# Editing a minibinder against a Roseofilum Bro-N domain-containing protein

The target is a Bro-N domain-containing protein from Roseofilum, or possibly one domain of it.

Target sequence: MGTPEAPEWVAADIVAVLYPTYAKTSRAKVWANVRSEWKGMHKVHTHGTTQMIVTLFEPGLYHLITRSKSPLAIPFQKWVFEEVLPSIRKSGSYSGNCLWGRRTLSLLLIKLIKILY

Starting binder sequence: SRELIERGEALVNDPNLSDREFDRYMRELIRNYPKIERKRDAVEMFMLFLKLGMKKGPSMPSAMARLTRRFMRAQDELAERLARQ

The predicted pose of the binder on its target:
């Protein structure tokens, strides 16, 4: 959902995977504290009804991943905190224009998330 | 799949990792990725791909580009297989 340049994920789907202890009726509490600029809202019309679907932009997805205690999120969290952020602090960029551009890295991450769902 | 993950972790920490050994492991990782049964293993192998790519990839840019395209296809295959279940 969204575009390759600005991908979006349905928030309820992400929460179902990353916060499995939250019941379907409580999942909105998980994304409620994600910054509004990191969320999207979409009206979906089906069978004559209108439903509001919350989506996450890329920063919102990362916010939920970093807060999750799910075993699926832990390796990603360690990578970000132990490698990505220190590399940016030391050199001004991560992977520095050497291995993967932002688009390629985003595609790798998008595909991983699709595997999890 | 656990043995492959453990071997990959050892390679990440090997200061003397050769280009040949890197390429061999990455091809084996990619070959096995679509066959993964546990989502936890899929995440761990993904992270190994990134870590090893960052370790050796800058010195082997053409090879790394090919490995990345193949890995993306393996990701698609796994996602499709899991969706059919």
């Amino acid at each position: 959902m969204g575009t390759p340049e600005a991908p979006e994920w349905v928030a309820a789907d992400i929460v179902a995977v990353l916060y499995p202890t939250y019941a379907k009726t409580s999942r909105a509490k998980v994304w409620a504290n994600v910054r509004s600029e990191w969320k999207g809202m979409h009206k979906v019309h089906t069978h004559g009804t209108t439903q509001m679907i919350v989506t996450l932009f890329e920063p919102g997805l990362y916010h939920l991943i970093t807060r999750s205690k799910s075993p699926l999120a832990i390796p990603f969290q360690k990578w970000v905190f132990e490698e990505v952020l220190p590399s940016i602090r030391k050199s001004g960029s991560y992977s520095g224009n050497c291995l993967w551009g932002r688009r390629t890295l985003s595609l790798l991450l998008i595909k991983l998330i699709k595997i999890l769902y | 799949s656990r043995e492959l993950i453990e071997r990959g972790e050892a390679l990440v920490n090997d200061p003397n990792l050769s280009d040949r050994e890197f390429d061999r492991y990455m091809r084996e990782l990619i070959r096995n990725y679509p066959k993964i049964e546990r989502k936890r293993d899929a995440v761990e192998m993904f992270m190994l791909f990134l870590k090893l790519g960052m370790k050796k990839g800058p010195s082997m840019p053409s090879a790394m580009a090919r490995l990345t395209r193949r890995f993306m296809r393996a990701q698609d295959e796994l996602a499709e297989r899991l969706a059919r279940q």

Every structure and change in binding described here is computed, not measured.

## Round 1: F46M and A79S

Binder Phe46 rests against target Leu108, Leu109 and Leu112, and binder Ala79 against target Lys114 and Ile115. Together, F46M and A79S are predicted to be beneficial, and the variant becomes the parent sequence.

Met46 keeps Leu108 and Leu112, while Ser79 only grazes its neighbors. Binder Val43, Glu44 and Phe49 gain contacts as others are lost. Flexible methionine may let helix 3 settle differently, but neither edit is tested alone.

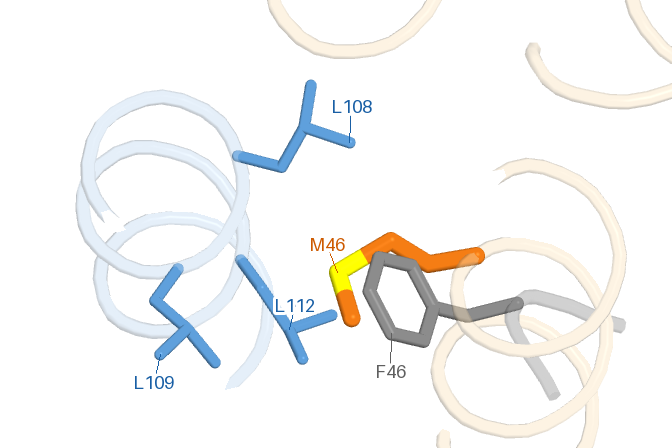
F46M beside target Leu108, Leu109 and Leu112, with the old side chain gray, the new one orange and target residues blue. Here and below, any dashes link polar atoms that lie close in one sampled model; a bond that most other predictions lack is treated as absent in the text.

## Round 2: R40E

Arg40, in binder helix 3, skims target Pro71, Leu72, Ile74 and Pro75. Reversing its charge with R40E is predicted to be deleterious, so the parent sequence stays.

Glu40 meets Leu72, but binder Glu44 loses Pro75 and binder Phe49 loses target Leu108. A carboxylate probably suits this nonpolar patch poorly.

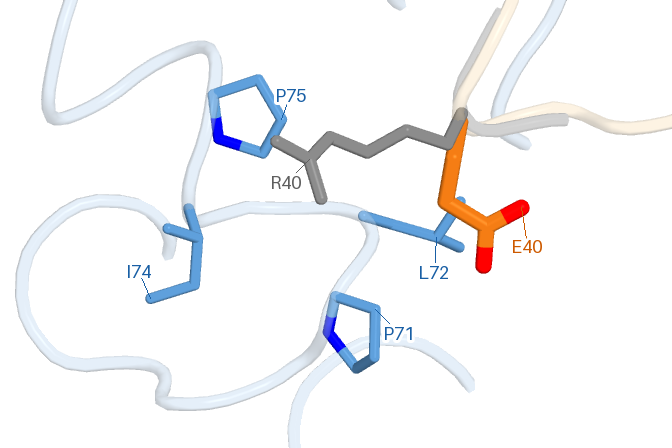
R40E beside target Pro71, Leu72, Ile74 and Pro75.

## Round 3: L50Y and S79M

Binder Leu50 touches target Trp100 and Leu105, while binder Ser79 brushes target Lys114 and Ile115. With both enlarged, the variant is predicted to bind worse and is set aside.

Tyr50 adds target Trp79, Tyr94 and Leu108 and hydrogen-bonds to the target's Gly101 backbone, while Met79 engages Lys114 and Ile115. However, binder Lys51 and Met54 both lose Trp79. The new ring may gain its contacts at its neighbors' expense, though Met79 could also contribute.

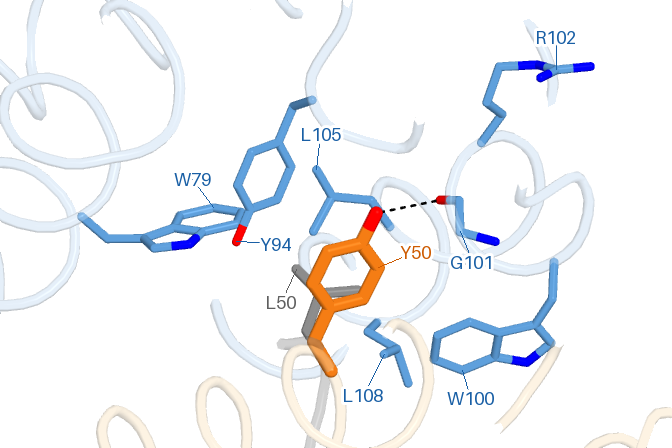
L50Y among target residues including Trp79, Tyr94, Trp100 and Gly101.

## Round 4: M72E and S79N

In binder helix 4, Met72 lies against target Leu108 and Lys111, and Ser79 lightly touches target Lys114 and Ile115. The paired edits are predicted to be highly damaging and are dropped.

No reliable complex emerges. Glutamate might pair with Lys111, but burying its charge against Leu108 could cost more. The share due to Asn79 is unknown.

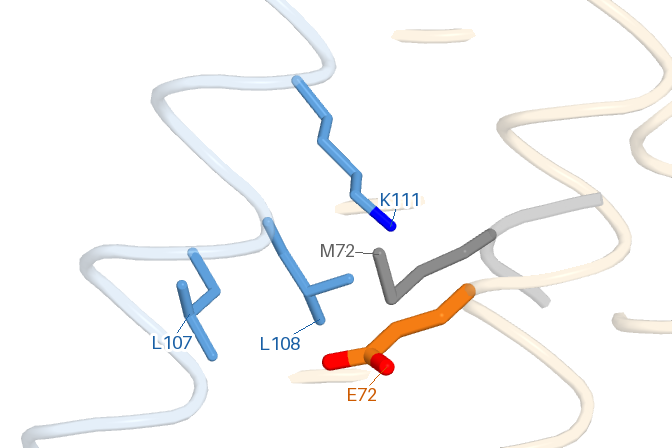
M72E beside target Leu107, Leu108 and Lys111.

## Round 5: Y33L and K51T

Tyr33, in binder helix 2, contacts target Ile115. Binder Lys51 lies along target Trp79 and forms a salt bridge with target Glu83. The variant is predicted to bind far worse, leaving the parent sequence in place.

Its placement on the target is uncertain. Threonine has neither lysine's reach nor its charge, a plausible cause, although losing the Tyr33 ring may also matter.

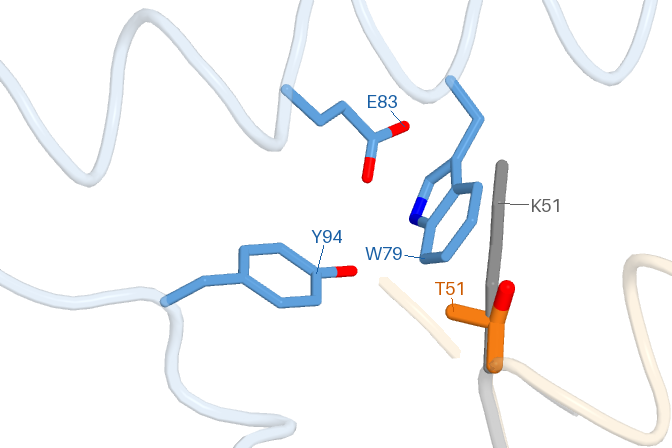
K51T laid onto the parent's pose, near target Trp79, Glu83 and Tyr94.

## Round 6: R40L and M54T

Binder Arg40 makes only glancing contact around target Leu72, whereas binder Met54 nestles among target Trp79, Tyr94, Gly96, Cys98, Trp100 and Gly101. These edits are predicted to be strongly deleterious and are not kept.

The modelled arrangement is too doubtful to interpret. Short, branched threonine probably cannot fill methionine's aromatic pocket, which could mask any effect of Leu40.

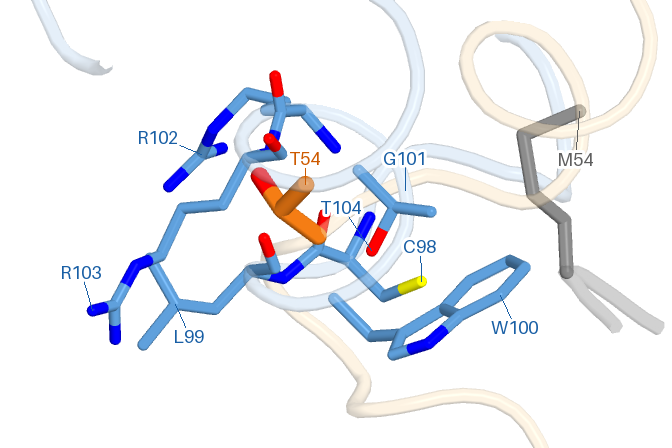
M54T laid onto the parent's pose, near target residues Cys98 through Thr104.

## Round 7: R40I and M45L

Binder Arg40 sits loosely by target Leu72 and Pro75, and binder Met45 has no consistent target contact. R40I with M45L is predicted to be highly advantageous, giving a new parent sequence.

Ile40 fits against Leu72 and Pro75, and binder Leu50 regains target Trp79. A hydrophobic side chain probably matches the leucine and proline better than a charged one. Leu45 also lacks a steady target partner but may help indirectly, so the credit cannot be divided.

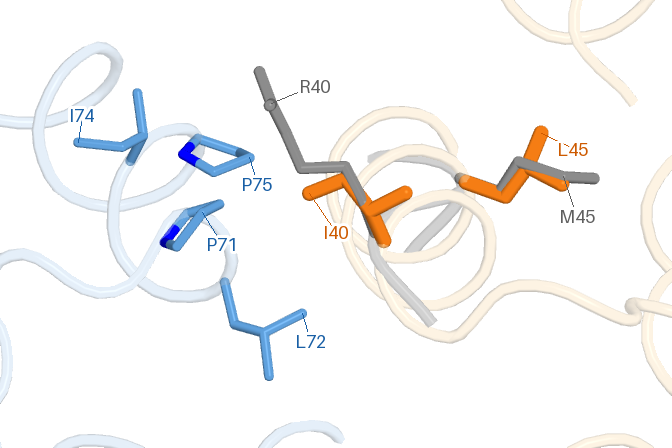
R40I and M45L, with target Pro71, Leu72, Ile74 and Pro75.

## Round 8: G53V and Q75V

Binder Gly53 scarcely reaches target Trp100. Binder Gln75 hydrogen-bonds to the backbone of target Leu108 and contacts target Lys111 and Ile115. Valine at both positions is predicted to be very damaging, and the parent sequence stands.

The binder cannot be placed with confidence. Valine's side chain cannot supply the hydrogen bond, and added bulk at position 53 might crowd Trp100.

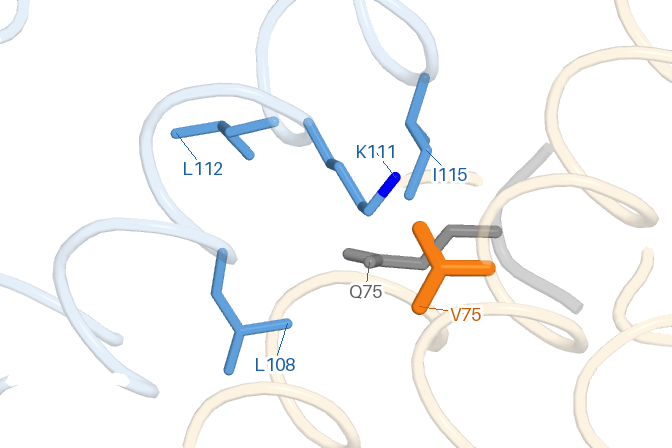
Q75V beside target Leu108, Lys111, Leu112 and Ile115.

## Round 9: I40R and V43T

Binder Ile40 covers target Leu72 and Pro75, and binder Val43 meets target Pro75, Leu112 and Leu116. With arginine restored and threonine introduced, the design is predicted to bind much worse and is discarded.

Arg40 holds no stable contact, Thr43 only brushes Leu112 and Leu116, and binder Met47 loses target Phe76. Both edits put polar groups by a hydrophobic surface, which likely outweighs contacts gained in helix 4.

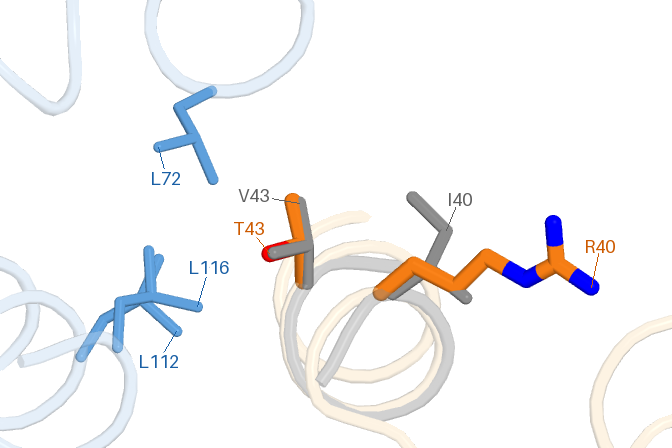
V43T and I40R, with the old binder laid onto the new pose, near target Leu72, Leu112 and Leu116.

## Round 10: L82F

Leu82, near the end of binder helix 4, just reaches target Ile115. L82F is predicted to be advantageous and enters the parent sequence.

Phe82 now rests on Ile115. Elsewhere, binder Leu50 gains target Leu108 and binder Met46 loses target Leu112. The larger side chain probably covers nonpolar surface that leucine leaves exposed.

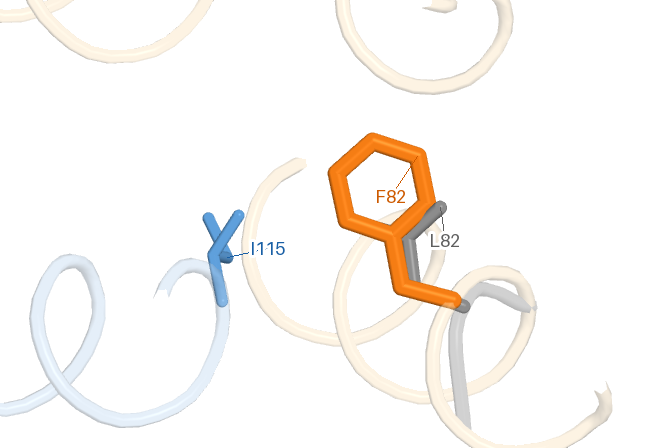
L82F beside target Ile115.

## Round 11: K39L and L50Y

Binder Lys39 leans on target Leu116 and hydrogen-bonds to its backbone. Binder Leu50 contacts target Trp79, Trp100 and Leu108. The combination is predicted to be severely deleterious and is rejected.

No dependable structure results. Leu39 cannot make lysine's side-chain hydrogen bond, and Tyr50 may disturb its neighbors, as suggested in round 3.

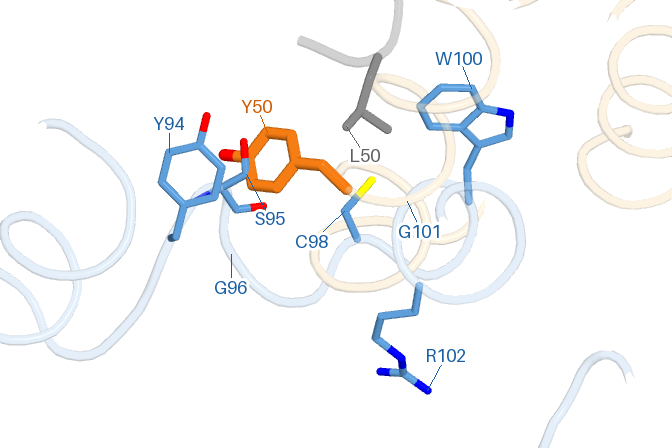
L50Y laid onto the parent's pose, near target residues including Tyr94, Cys98 and Trp100.

## Round 12: I40E and A42V

Binder Ile40 sits on target Leu72 and Pro75, while binder Ala42 grazes target Leu112 and Ile115. The edited design is predicted to bind far worse, so neither edit is retained.

Glu40 keeps only Leu72, and Val42 remains marginal. Binder Met46 gains contacts, but binder Tyr33 loses Ile115 and binder Val43 loses Leu112. As in round 2, charge on the nonpolar patch is a likely cost, possibly compounded by Val42.

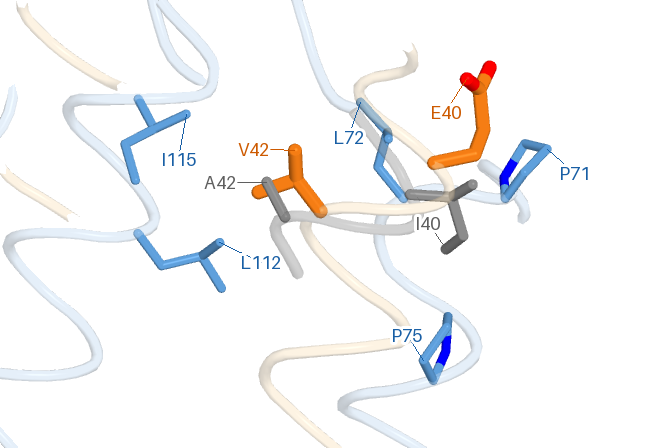
I40E and A42V, with target Pro71, Leu72, Pro75, Leu112 and Ile115.

## Round 13: K39V and M54K

Binder Lys39 hydrogen-bonds to the target's Leu116 backbone, and binder Met54 occupies the pocket lined by target Trp79, Tyr94 and Trp100. These edits are predicted to be highly damaging, and the parent sequence is unchanged.

The binding geometry is unresolved. Valine gives up the hydrogen bond, while Lys54 would bring charge into a largely nonpolar pocket. Either could explain the result.

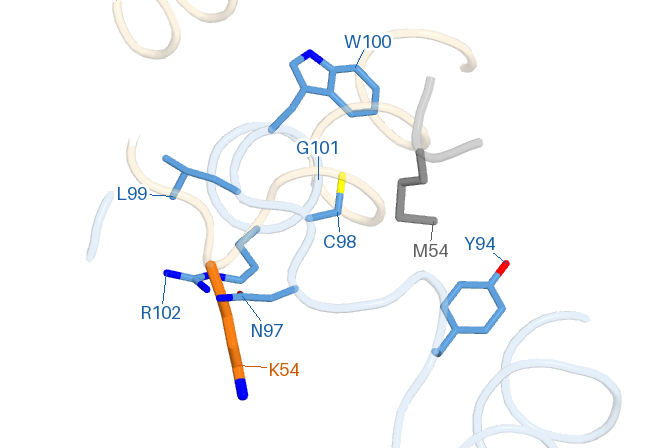
M54K laid onto the parent's pose, near target residues including Tyr94, Cys98 and Trp100.

## Round 14: Q75F

Binder Gln75 reaches past target Lys111 and Ile115 to hydrogen-bond with the target's Leu108 backbone. Q75F alone is predicted to be strongly deleterious and is not adopted.

Phe75 touches the same residues without the hydrogen bond. Binder Tyr33 loses Ile115, and binder Val43 loses target Leu112 and Leu116. Glutamine appears to provide a polar anchor that hydrophobic bulk cannot replace, consistent with round 8.

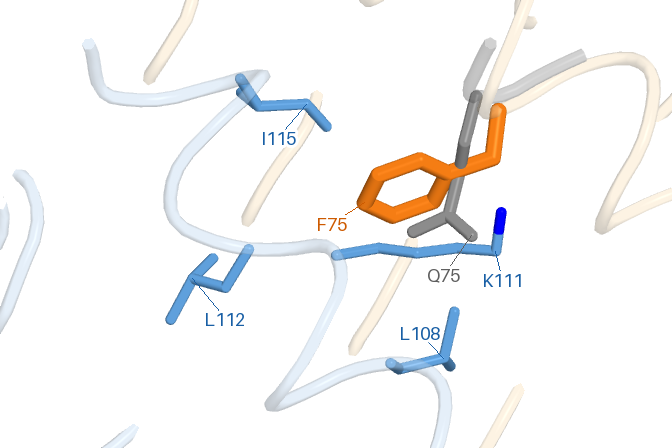
Q75F beside target Leu108, Lys111, Leu112 and Ile115.

## Round 15: K51E

Binder Lys51 lies across target Trp79 and pairs with target Glu83. With this charge reversed, the binder is predicted to bind much worse, so lysine stays.

There is no trustworthy pose to inspect, but the edit likely turns attraction to Glu83 into repulsion. Loss of the salt bridge would also fit round 5.

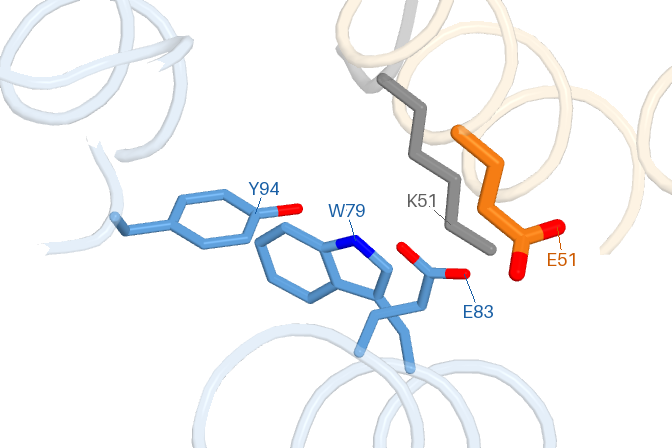
K51E beside target Trp79, Glu83 and Tyr94.

## Round 16: L50Y and P58L

Binder Leu50 touches target Trp79, Trp100 and Leu108, and binder Pro58 meets target Cys98 in a loop. The pair is predicted to be very damaging and is left behind.

The new contacts cannot be assigned reliably. Tyr50 has now fared poorly with different partner edits, suggesting that it fits badly, although it is never isolated and losing rigid Pro58 may add a cost.

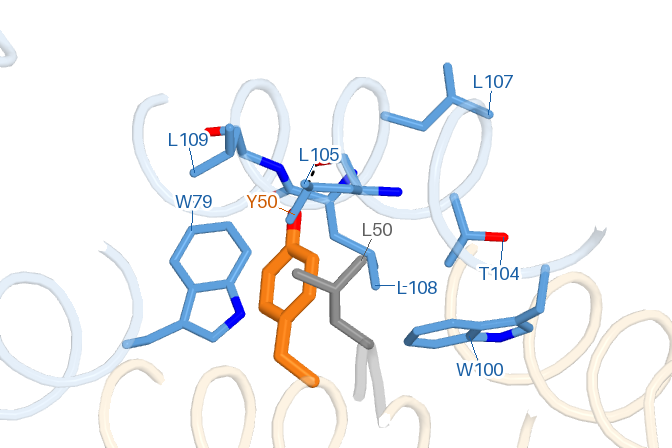
L50Y among target residues including Trp79, Trp100, Leu105 and Leu108.

## Round 17: L50N

Binder Leu50, between target Trp79, Trp100 and Leu108, becomes the similarly sized but polar asparagine. L50N is predicted to be severely deleterious, and the parent sequence is kept.

No convincing complex is obtained. Burying an amide here probably sacrifices hydration without adequate hydrogen bonds in return. Together with the tyrosine variants, this suggests a need for moderate size and nonpolar character.

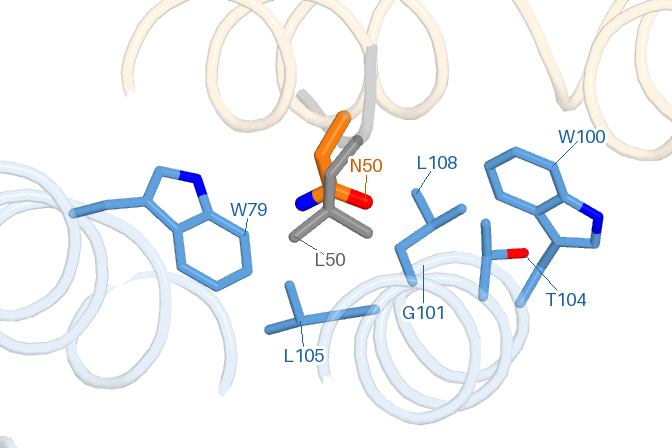
L50N among target residues including Trp79, Trp100, Leu105 and Leu108.

## What the predictions favor

The best design is the round 10 sequence, carrying R40I, M45L, F46M, A79S and L82F. It is predicted to bind far better than the start, with a confidently modelled interface.

Final binder sequence: SRELIERGEALVNDPNLSDREFDRYMRELIRNYPKIERKIDAVELMMLFLKLGMKKGPSMPSAMARLTRRFMRAQDELSERFARQ

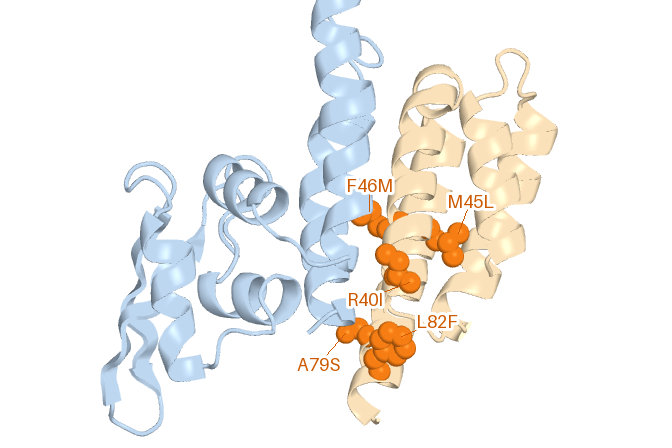
The final complex, with the target pale blue, the binder pale orange and side chains that differ from the start as orange spheres.

The predictions favor a mostly hydrophobic face on binder helices 3 and 4. In helix 3, Ile40 and Val43 cover the patch around target Pro75, medium-sized Leu50 meets target Trp79 and Trp100, and long, flexible Met54 reaches the adjoining loop. Binder Met46 and Met72 cover target Leu108, while aromatic Phe82 extends helix 4's contact with target Ile115.

They also favor keeping specific polar partners on the binder: positive Lys51 for target Glu83, Gln75 for the target's Leu108 backbone and, less certainly, Lys39 for its Leu116 backbone. The clearest things to avoid are negative charge at binder positions 40 and 51, asparagine at 50 and a bulky ring at 75. Paired edits also caution against tyrosine at 50 and polar or charged side chains at 43, 54 and 72.